An arginine on a β-strand marks the center of this binding site, where the starting nanobody gathers tyrosine and leucine side chains around its long, positively charged arm. The target is a DUF1508 domain-containing protein from Sphingomonadales, and the sequence shown may be one domain of it. Every structure and binding outcome described here is computed, not measured.

Target sequence: MASNGPVKPFLIQKDDNGNFRLTVRTTRYNSIGYPIVSSKLQDEVFETQSAAKSFARKNFNAEAGEYATK

Starting nanobody (VHH): EVQLLESGGGLVQAGDSLRLSCAASGRTSRIAAVGWFRQAPGKEREFVAAIELLFGSTYYADSVKGRFTISRDNAKNTVYLQMNSLKPEDTAIYYCAAILLNRPYDLGIPGDYAYWGQGTQVTVSS

Folding the sequences together gives this model.
Amino acid sequence: MASNGPVKPFLIQKDDNGNFRLTVRTTRYNSIGYPIVSSKLQDEVFETQSAAKSFARKNFNAEAGEYATK
Amino acid sequence: EVQLLESGGGLVQAGDSLRLSCAASGRTSRIAAVGWFRQAPGKEREFVAAIELLFGSTYYADSVKGRFTISRDNAKNTVYLQMNSLKPEDTAIYYCAAILLNRPYDLGIPGDYAYWGQGTQVTVSS
């Protein structure tokens, strides 16, 4: 069974300290057609959601609609 | 936009090695994966190998496992295909292609690749 299905590539979440973090996610299909999601938390820590989005635009050419909070 | 340029093709004898290069330029930061495909005359384009750039994972068609190695040089925005123990059946035009970081993909499906190079000819004589 597919565990999560397709997700948006740029996850922005608030951490326990009130800062924002960016996780980059990709979805690949395996040989039997199930989606496999891989995630890489970026090292950077952001004071605002806007700063995290700016980082994603600069470093990954993120586009509107490609962000998620969950 | 991304531009991809293959190089390193040529005419070699069976048992020889070649290294293909795929140089990426333009807005390369969105590239999630680079794949190599090949097409012999009268045949469909077939998957050869791929590398997921964010994670470093590599994938190979069964026909090339153990003989071909895909790798990358992030400083040069270049992906390589080292082809050892070449056989006449490896003769084809080799294309590199790129998948963007915006939707789910299957590394073996040409239609999931957004950008393609123009190809480089590899000919292996017996």
């Amino acid at each position: 069974m597919a565990s999560n299905g397709p997700v948006k590539p740029f996850l922005i979440q608030k951490d326990d300290n009130g800062n924002f973090r960016l996780t980059v996610r990709t979805t690949r299909y395996n040989s039997i057609g199930y989606p496999i999601v891989s995630s890489k938390l970026q090292d950077e820590v952001f004071e605002t959601q806007s700063a995290a989005k700016s980082f994603a635009r600069k470093n990954f050419n993120a586009e509107a609609g490609e962000y998620a909070t969950k | 936009e991304v531009q991809l340029l293959e190089s390193g093709g040529g005419l070699v004898q069976a048992g020889d090695s070649l290294r293909l290069s795929c140089a990426a330029s333009g807005r390369t930061s969105r590239i999630a994966a680079v794949g190599w495909f090949r097409q012999a005359p009268g045949k469909e384009r077939e998957f050869v190998a791929a590398i997921e750039l964010l994670f470093g994972s590599t994938y190979y068609a069964d026909s090339v496992k153990g003989r071909f190695t895909i790798s990358r040089d992030n400083a040069k925005n270049t992906v390589y295909l080292q082809m050892n123990s070449l056989k006449p059946e490896d003769t084809a035009i080799y294309y590199c292609a790129a998948i963007l970081l915006n939707r789910p993909y299957d590394l073996g499906i040409p239609g999931d690749y957004a950008y393609w190079g123009q190809g480089t000819q590899v000919t292996v004589s017996s």

Residues are numbered sequentially along each chain, not by an antibody scheme. In the starting model, the binder's CDR3 loop runs along target T26 to Y29, which includes that arginine, R28. CDR2 reaches target R28, V24, T26 and S38 to K40, while CDR1 meets target F60, N61 and E66. Each variant is made from the best design so far, called the parent, and compared with it.

## Y105A in CDR3

The Y105A variant is dropped, as it is predicted to bind the target far worse. In the parent, binder Y105 rests against target T26 and R28, and its backbone hydrogen-bonds to that of target T27 and Y29. With alanine, the binder cannot be placed reliably. Alanine could form the same backbone bonds, so the missing ring is the likely cause.

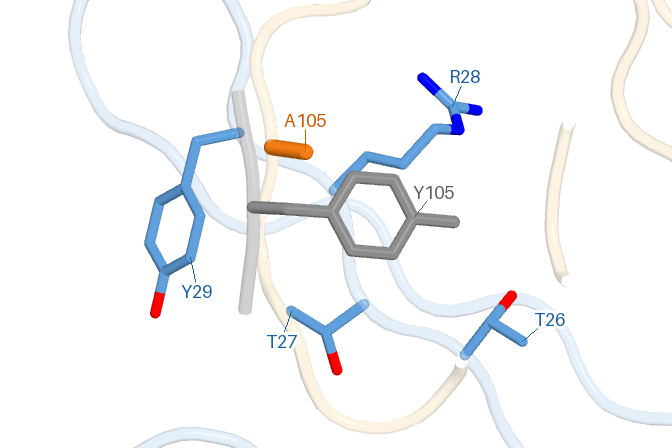
Y105A beside target T26, T27, R28 and Y29, with the old side chain in gray, the new one in orange and target residues in blue. Only one of the repeated predictions is pictured each time, with dashes for its possible hydrogen bonds; the text follows the consensus of the predictions, so the two can differ.

## Y59R in CDR2

Carrying Y59R, the binder forms a weaker predicted interaction with the target than the parent does. Binder Y59 lies against target R28 and hydrogen-bonds to it. The variant yields no dependable model of the complex, but a positive charge placed beside the target's arginine would plausibly be repelled. Tyrosine stays.

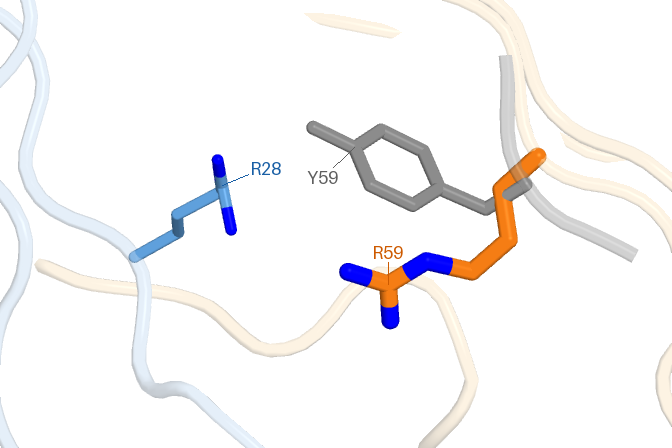
Y59R beside target R28.

## D106N in CDR3

The D106N substitution boosts predicted affinity, and the variant becomes the parent. Binder D106 only grazes target Y29, and the asparagine grazes target Y29 and N30. The change replaces a charged carboxylate with a neutral amide of similar shape, but contacts this faint do not explain the gain.

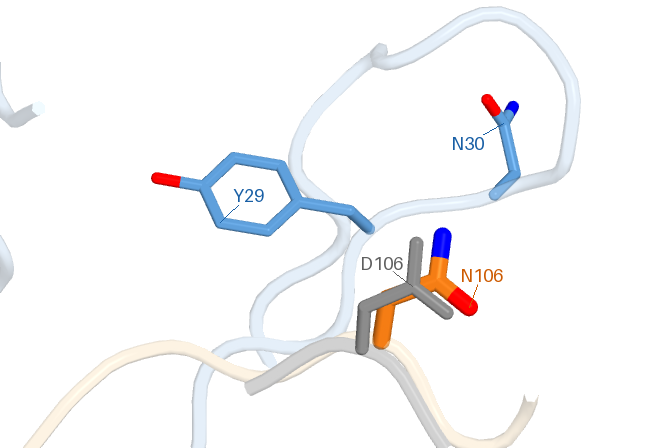
D106N beside target Y29 and N30.

## N106W in CDR3

The N106W variant brings no predicted gain or loss, so asparagine stays. Where binder N106 skims the surface, tryptophan settles against target Y29, S31 and G33, while binder L107 loses its contact with target R28. The new packing may simply offset what is lost next door.

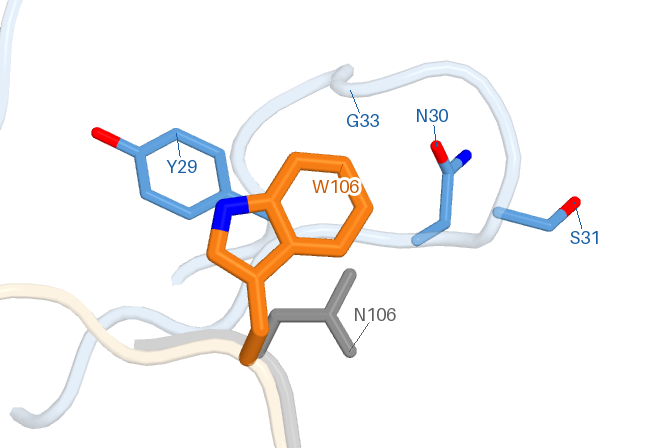
N106W with target Y29, N30, S31 and G33.

## P104L in CDR3

With P104L, the binder's computed interaction is far weaker than the parent's. Binder P104 fits against target P6, T27 and Y29, whereas the leucine variant has no trustworthy placement. Proline restricts its own backbone, and it probably holds CDR3 in a shape that lets binder Y105 pair with the target strand.

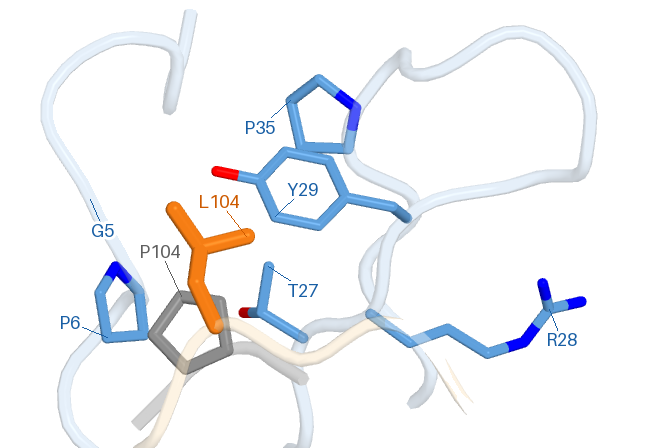
P104L among target residues including P6, T27 and Y29.

## Y105I in CDR3

The Y105I substitution severely compromises predicted affinity. The parent's tyrosine covers target T26 and R28 as its backbone pairs with the strand, but isoleucine leaves the binding geometry uncertain. Hydrophobic bulk alone seems insufficient: a short, β-branched side chain cannot offer the flat face that an aromatic ring presents to arginine.

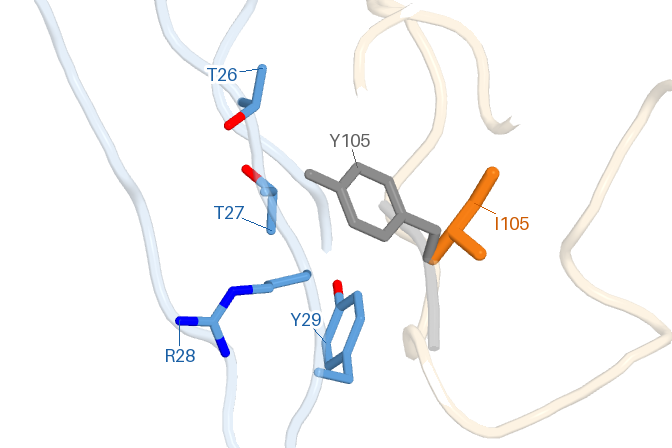
Y105I beside target T26 to Y29.

## F55L in CDR2

The F55L variant is a keeper, predicted to bind the target better. Binder F55 spreads over target T26, S38, S39 and K40, while leucine retains only K40. Around it, binder L54 gains packing with target S38 and S39, and binder Y105 with target T27. Binder L54 also gives up a backbone hydrogen bond to target K40, and binder L107 leaves target R28. The benefit may come from the neighbors settling differently, though this mixed exchange shows no clear cause.

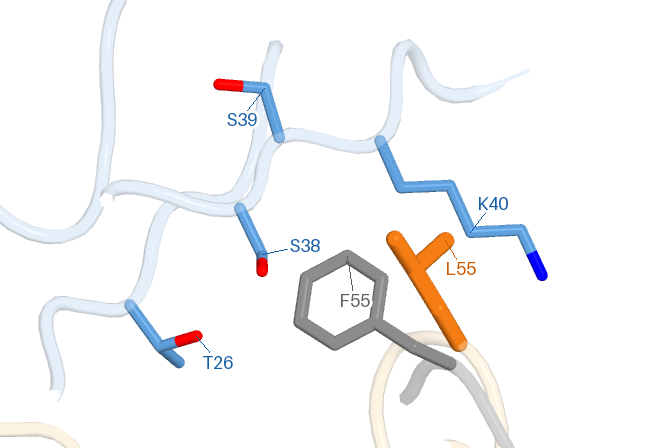
F55L with target T26, S38, S39 and K40.

## S29G in CDR1

Carrying S29G, the binder forms a far stronger predicted interaction, and this variant becomes the parent. Binder S29 touches target F60 and hydrogen-bonds to target N61; glycine bonds to N61 through its backbone. Binder R27 gains a hydrogen bond to the backbone of target N61, binder R30 gains a salt bridge with target E63, and binder L107 returns to target R28. Glycine's small size and backbone freedom probably let CDR1 seat its arginines more favorably.

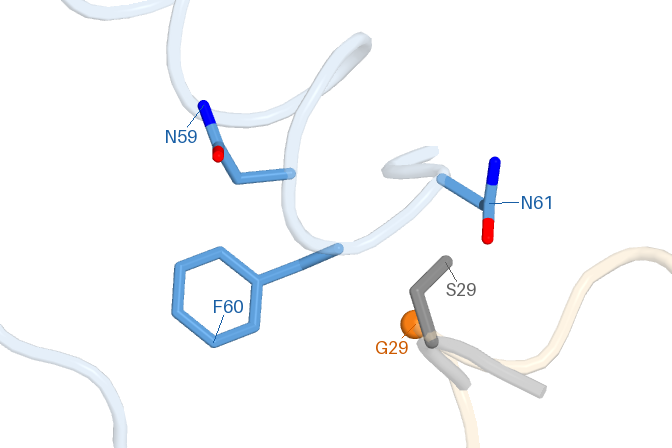
S29G beside target N59, F60 and N61.

## E52W in CDR2

The E52W substitution sharply lowers predicted affinity. Binder E52 forms a salt bridge with target R28, and with tryptophan no convincing complex emerges. The substitution removes the arginine's countercharge and adds a large ring at an already well-occupied spot, and either effect could be responsible.

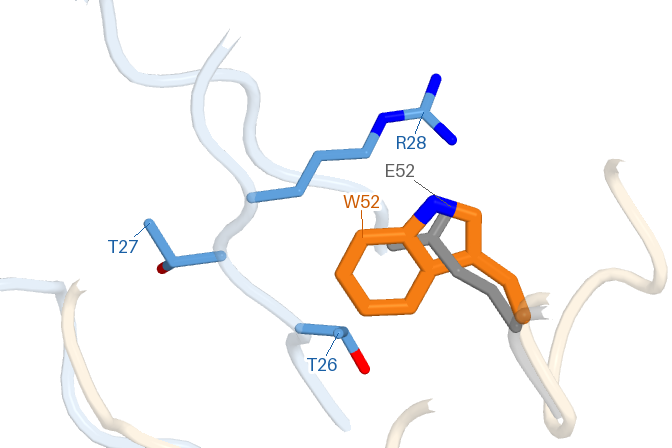
E52W beside target T26, T27 and R28.

## N106D in CDR3

The N106D variant neither gains nor loses in predicted binding, and the parent keeps asparagine. Both side chains merely brush target Y29. The earlier advantage of asparagine does not reappear now that F55L and S29G are present, which suggests that the value of a peripheral substitution depends on the rest of the interface.

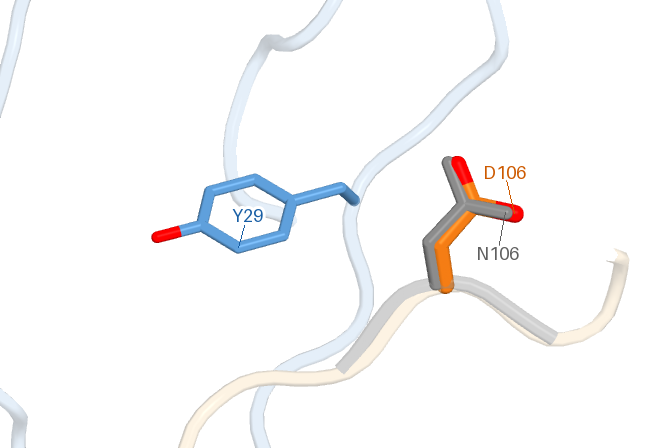
N106D beside target Y29.

## L55Y in CDR2

With L55Y, the binder's modelled interaction roughly matches the parent's, so leucine stays. Binder L55 contacts target K40. Tyrosine keeps that contact, lies against target S39 and hydrogen-bonds to its backbone, while binder L54 recovers its backbone bond to target K40. The additions may yield little because polar groups must give up bonds to water to form them.

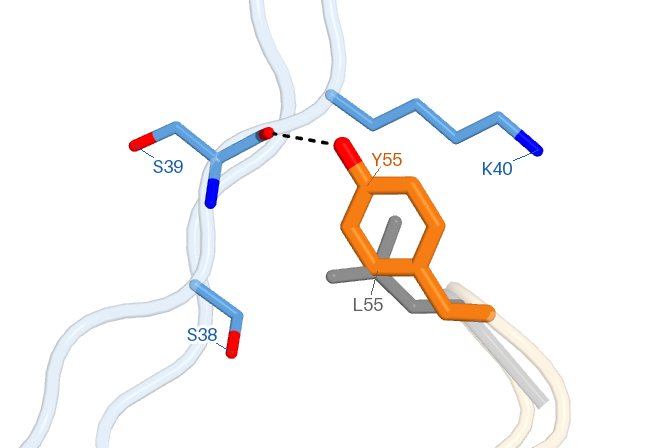
L55Y with target S38, S39 and K40.

## L54S in CDR2

The L54S substitution compromises predicted affinity. Binder L54 spans target V24, S38, S39 and K40, whereas serine scarcely reaches K40. Binder R27 also loses its hydrogen bond to target N61. Leucine probably serves as a nonpolar filler across these strands, a role for which serine is too short and polar.

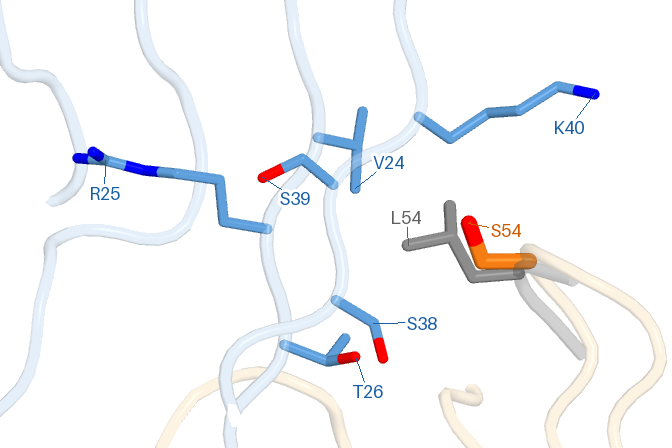
L54S with target V24 to T26 and S38 to K40.

## A32V in CDR1

The A32V variant is set aside, being predicted to bind worse. Binder A32 only just reaches target T26, and valine packs against it. However, binder Y105 loses its own contact with that threonine, and binder R27 loses its bonds to target N61 and E63. The extra methyl groups appear to act as a wedge, making a local contact at the expense of the wider fit.

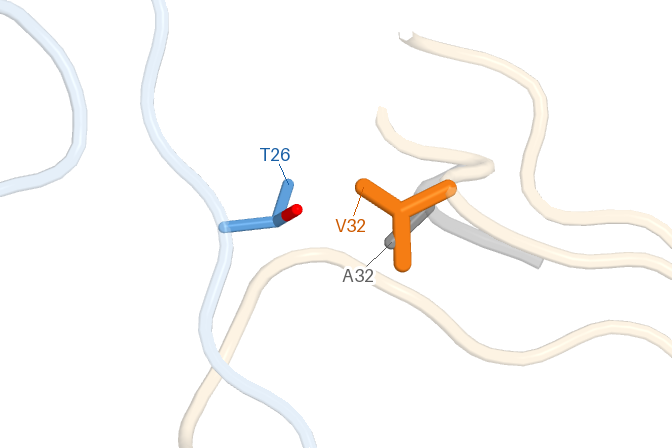
A32V beside target T26.

## Y105T in CDR3

Carrying Y105T, the binder is expected to interact far more weakly than the parent. Threonine keeps the backbone hydrogen bond to target Y29, but loses the bond to target T27 and the tyrosine's packing across target T26 to R28. Binder N102 also replaces binder L101 against target P9. A hydroxyl on a short side chain seems to be no substitute for the ring.

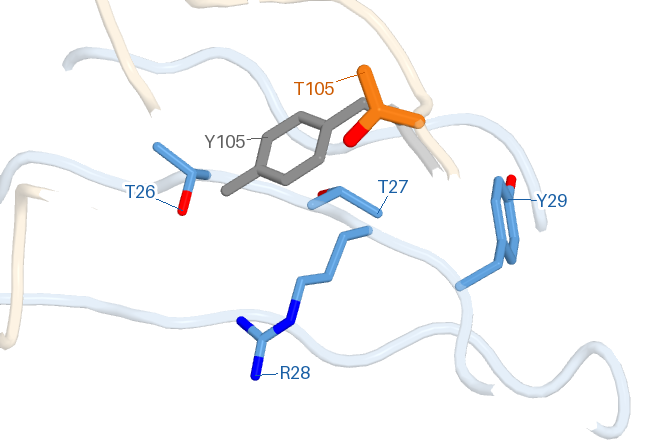
Y105T beside target T26 to Y29.

## Y59T in CDR2

The Y59T substitution spares predicted affinity without improving it, so tyrosine stays. Threonine makes no lasting target contact, giving up the hydrogen bond and packing with target R28. Binder L54 picks up target R25, and binder Y105 releases target T26. Since the tyrosine's contacts appear dispensable here, the earlier cost of Y59R more likely reflects the arginine introduced than the ring removed.

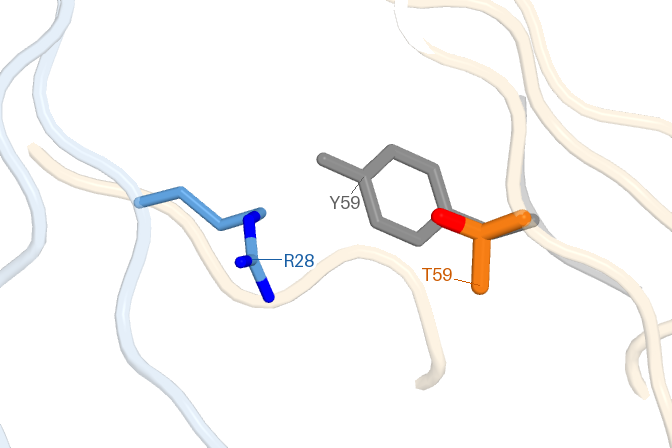
Y59T beside target R28.

## R30E in CDR1

The R30E variant is dropped, with far worse predicted binding. Binder R30 forms salt bridges with target E63 and E66 and hydrogen-bonds to the backbone of target N61. Glutamate holds no stable contact, the binder shifts on the target, and binder R27 and G29 lose their bonds to the same loop. Repulsion from this acidic patch is the likely explanation.

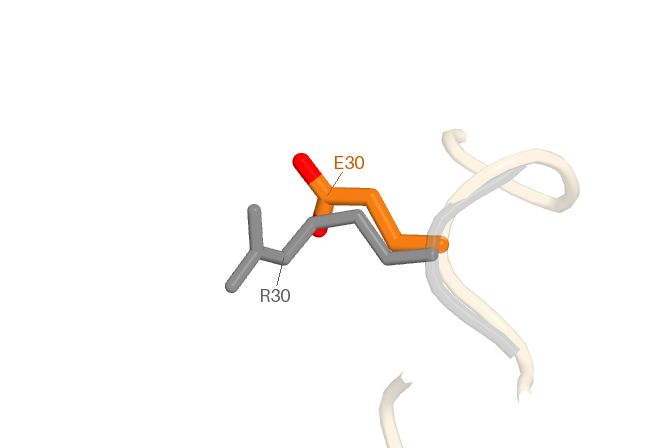
R30E with the old binder laid onto the new pose, and no target residue near enough to be drawn.

## P104N in CDR3

With P104N, the binder forms a far weaker computed interaction than the parent. Asparagine keeps proline's contacts with target T27 and Y29, adds target P6 and hydrogen-bonds to Y29. Yet contacts vanish between binder Y105 and target T26, binder L107 and target R28, and binder R30 and target E63. As with leucine at this position, the result suggests that proline's value lies in shaping the loop.

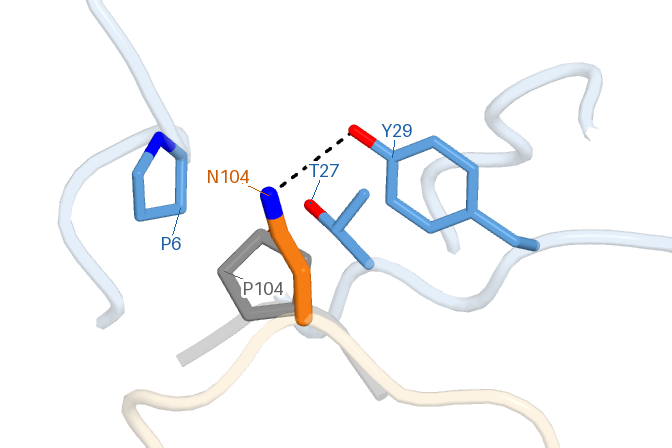
P104N with target P6, T27 and Y29.

## R27N in CDR1

The R27N substitution leaves predicted affinity about unchanged and is not carried forward. Asparagine still rests against target N61, but lacks the arginine's hydrogen bond to that residue's backbone and its salt bridge with target E63. Binder R30 engages the same target residues in the parent, which may make binder R27 largely redundant.

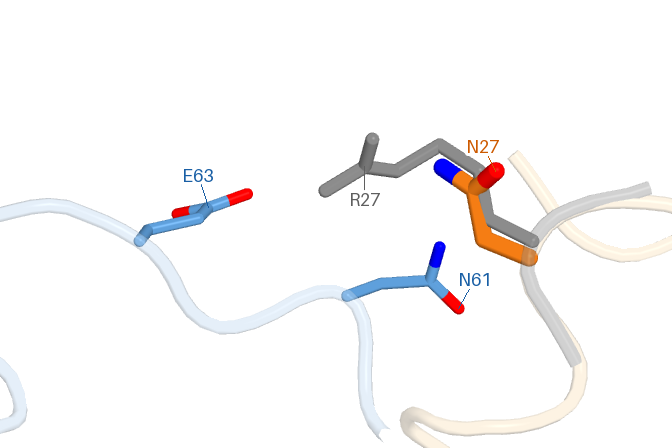
R27N beside target N61 and E63.

## Y105N in CDR3

The Y105N variant is discarded, as it is predicted to bind far worse. Asparagine touches target R28 and hydrogen-bonds to the backbone of target T27 and Y29, but lacks the tyrosine's packing with target T26 and T27. Binder L101 leaves target P9 and F10, and binder R30 loses its salt bridge with target E63. New contacts from binder L54, L55 and N102 do not compensate. Polar bonds apparently cannot replace the ring's broad coverage of the strand.

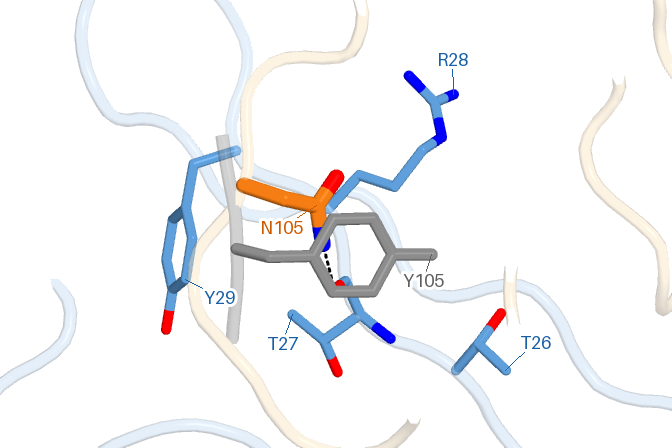
Y105N beside target T26 to Y29.

## What the target wants

The best design overall carries S29G+F55L+D106N and is predicted to bind far better than the starting nanobody, with a confidently modelled interface.

Final sequence: EVQLLESGGGLVQAGDSLRLSCAASGRTGRIAAVGWFRQAPGKEREFVAAIELLLGSTYYADSVKGRFTISRDNAKNTVYLQMNSLKPEDTAIYYCAAILLNRPYNLGIPGDYAYWGQGTQVTVSS

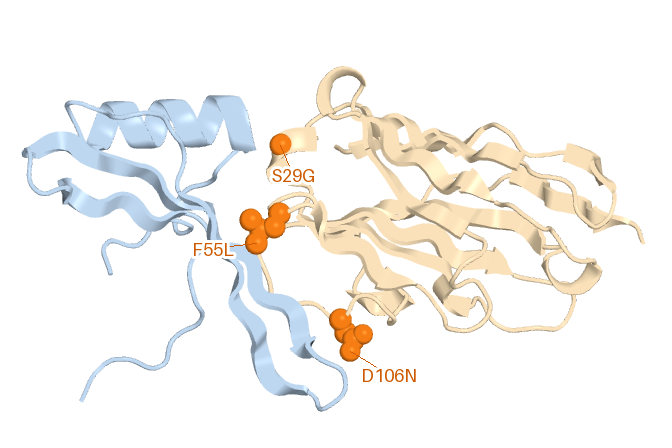
The whole final complex, with the target in pale blue, the binder in pale orange and the side chains changed by S29G+F55L+D106N as orange spheres.

The predictions favor a binder that pairs its CDR3 backbone with target T27 and Y29, with proline at binder position 104 and tyrosine at 105. Every replacement tried at either position is very costly, although no other aromatic residue is tested. Around target R28, they favor keeping the acidic binder E52 and avoiding arginine at binder position 59. Against the target loop bearing N61, E63 and E66, they favor glycine at binder position 29 and a positive arginine at 30, where charge reversal is heavily penalized.

Binder position 54 does better with a nonpolar leucine than with serine, and position 32 with a small alanine than with valine. At binder position 55, leucine improves on phenylalanine, and tyrosine later does about as well as leucine. Binder positions 27, 59 and 106 also allow some variety. Added contacts alone are a poor guide to predicted affinity on this target, especially when they disturb the fit of CDR3 along the central strand.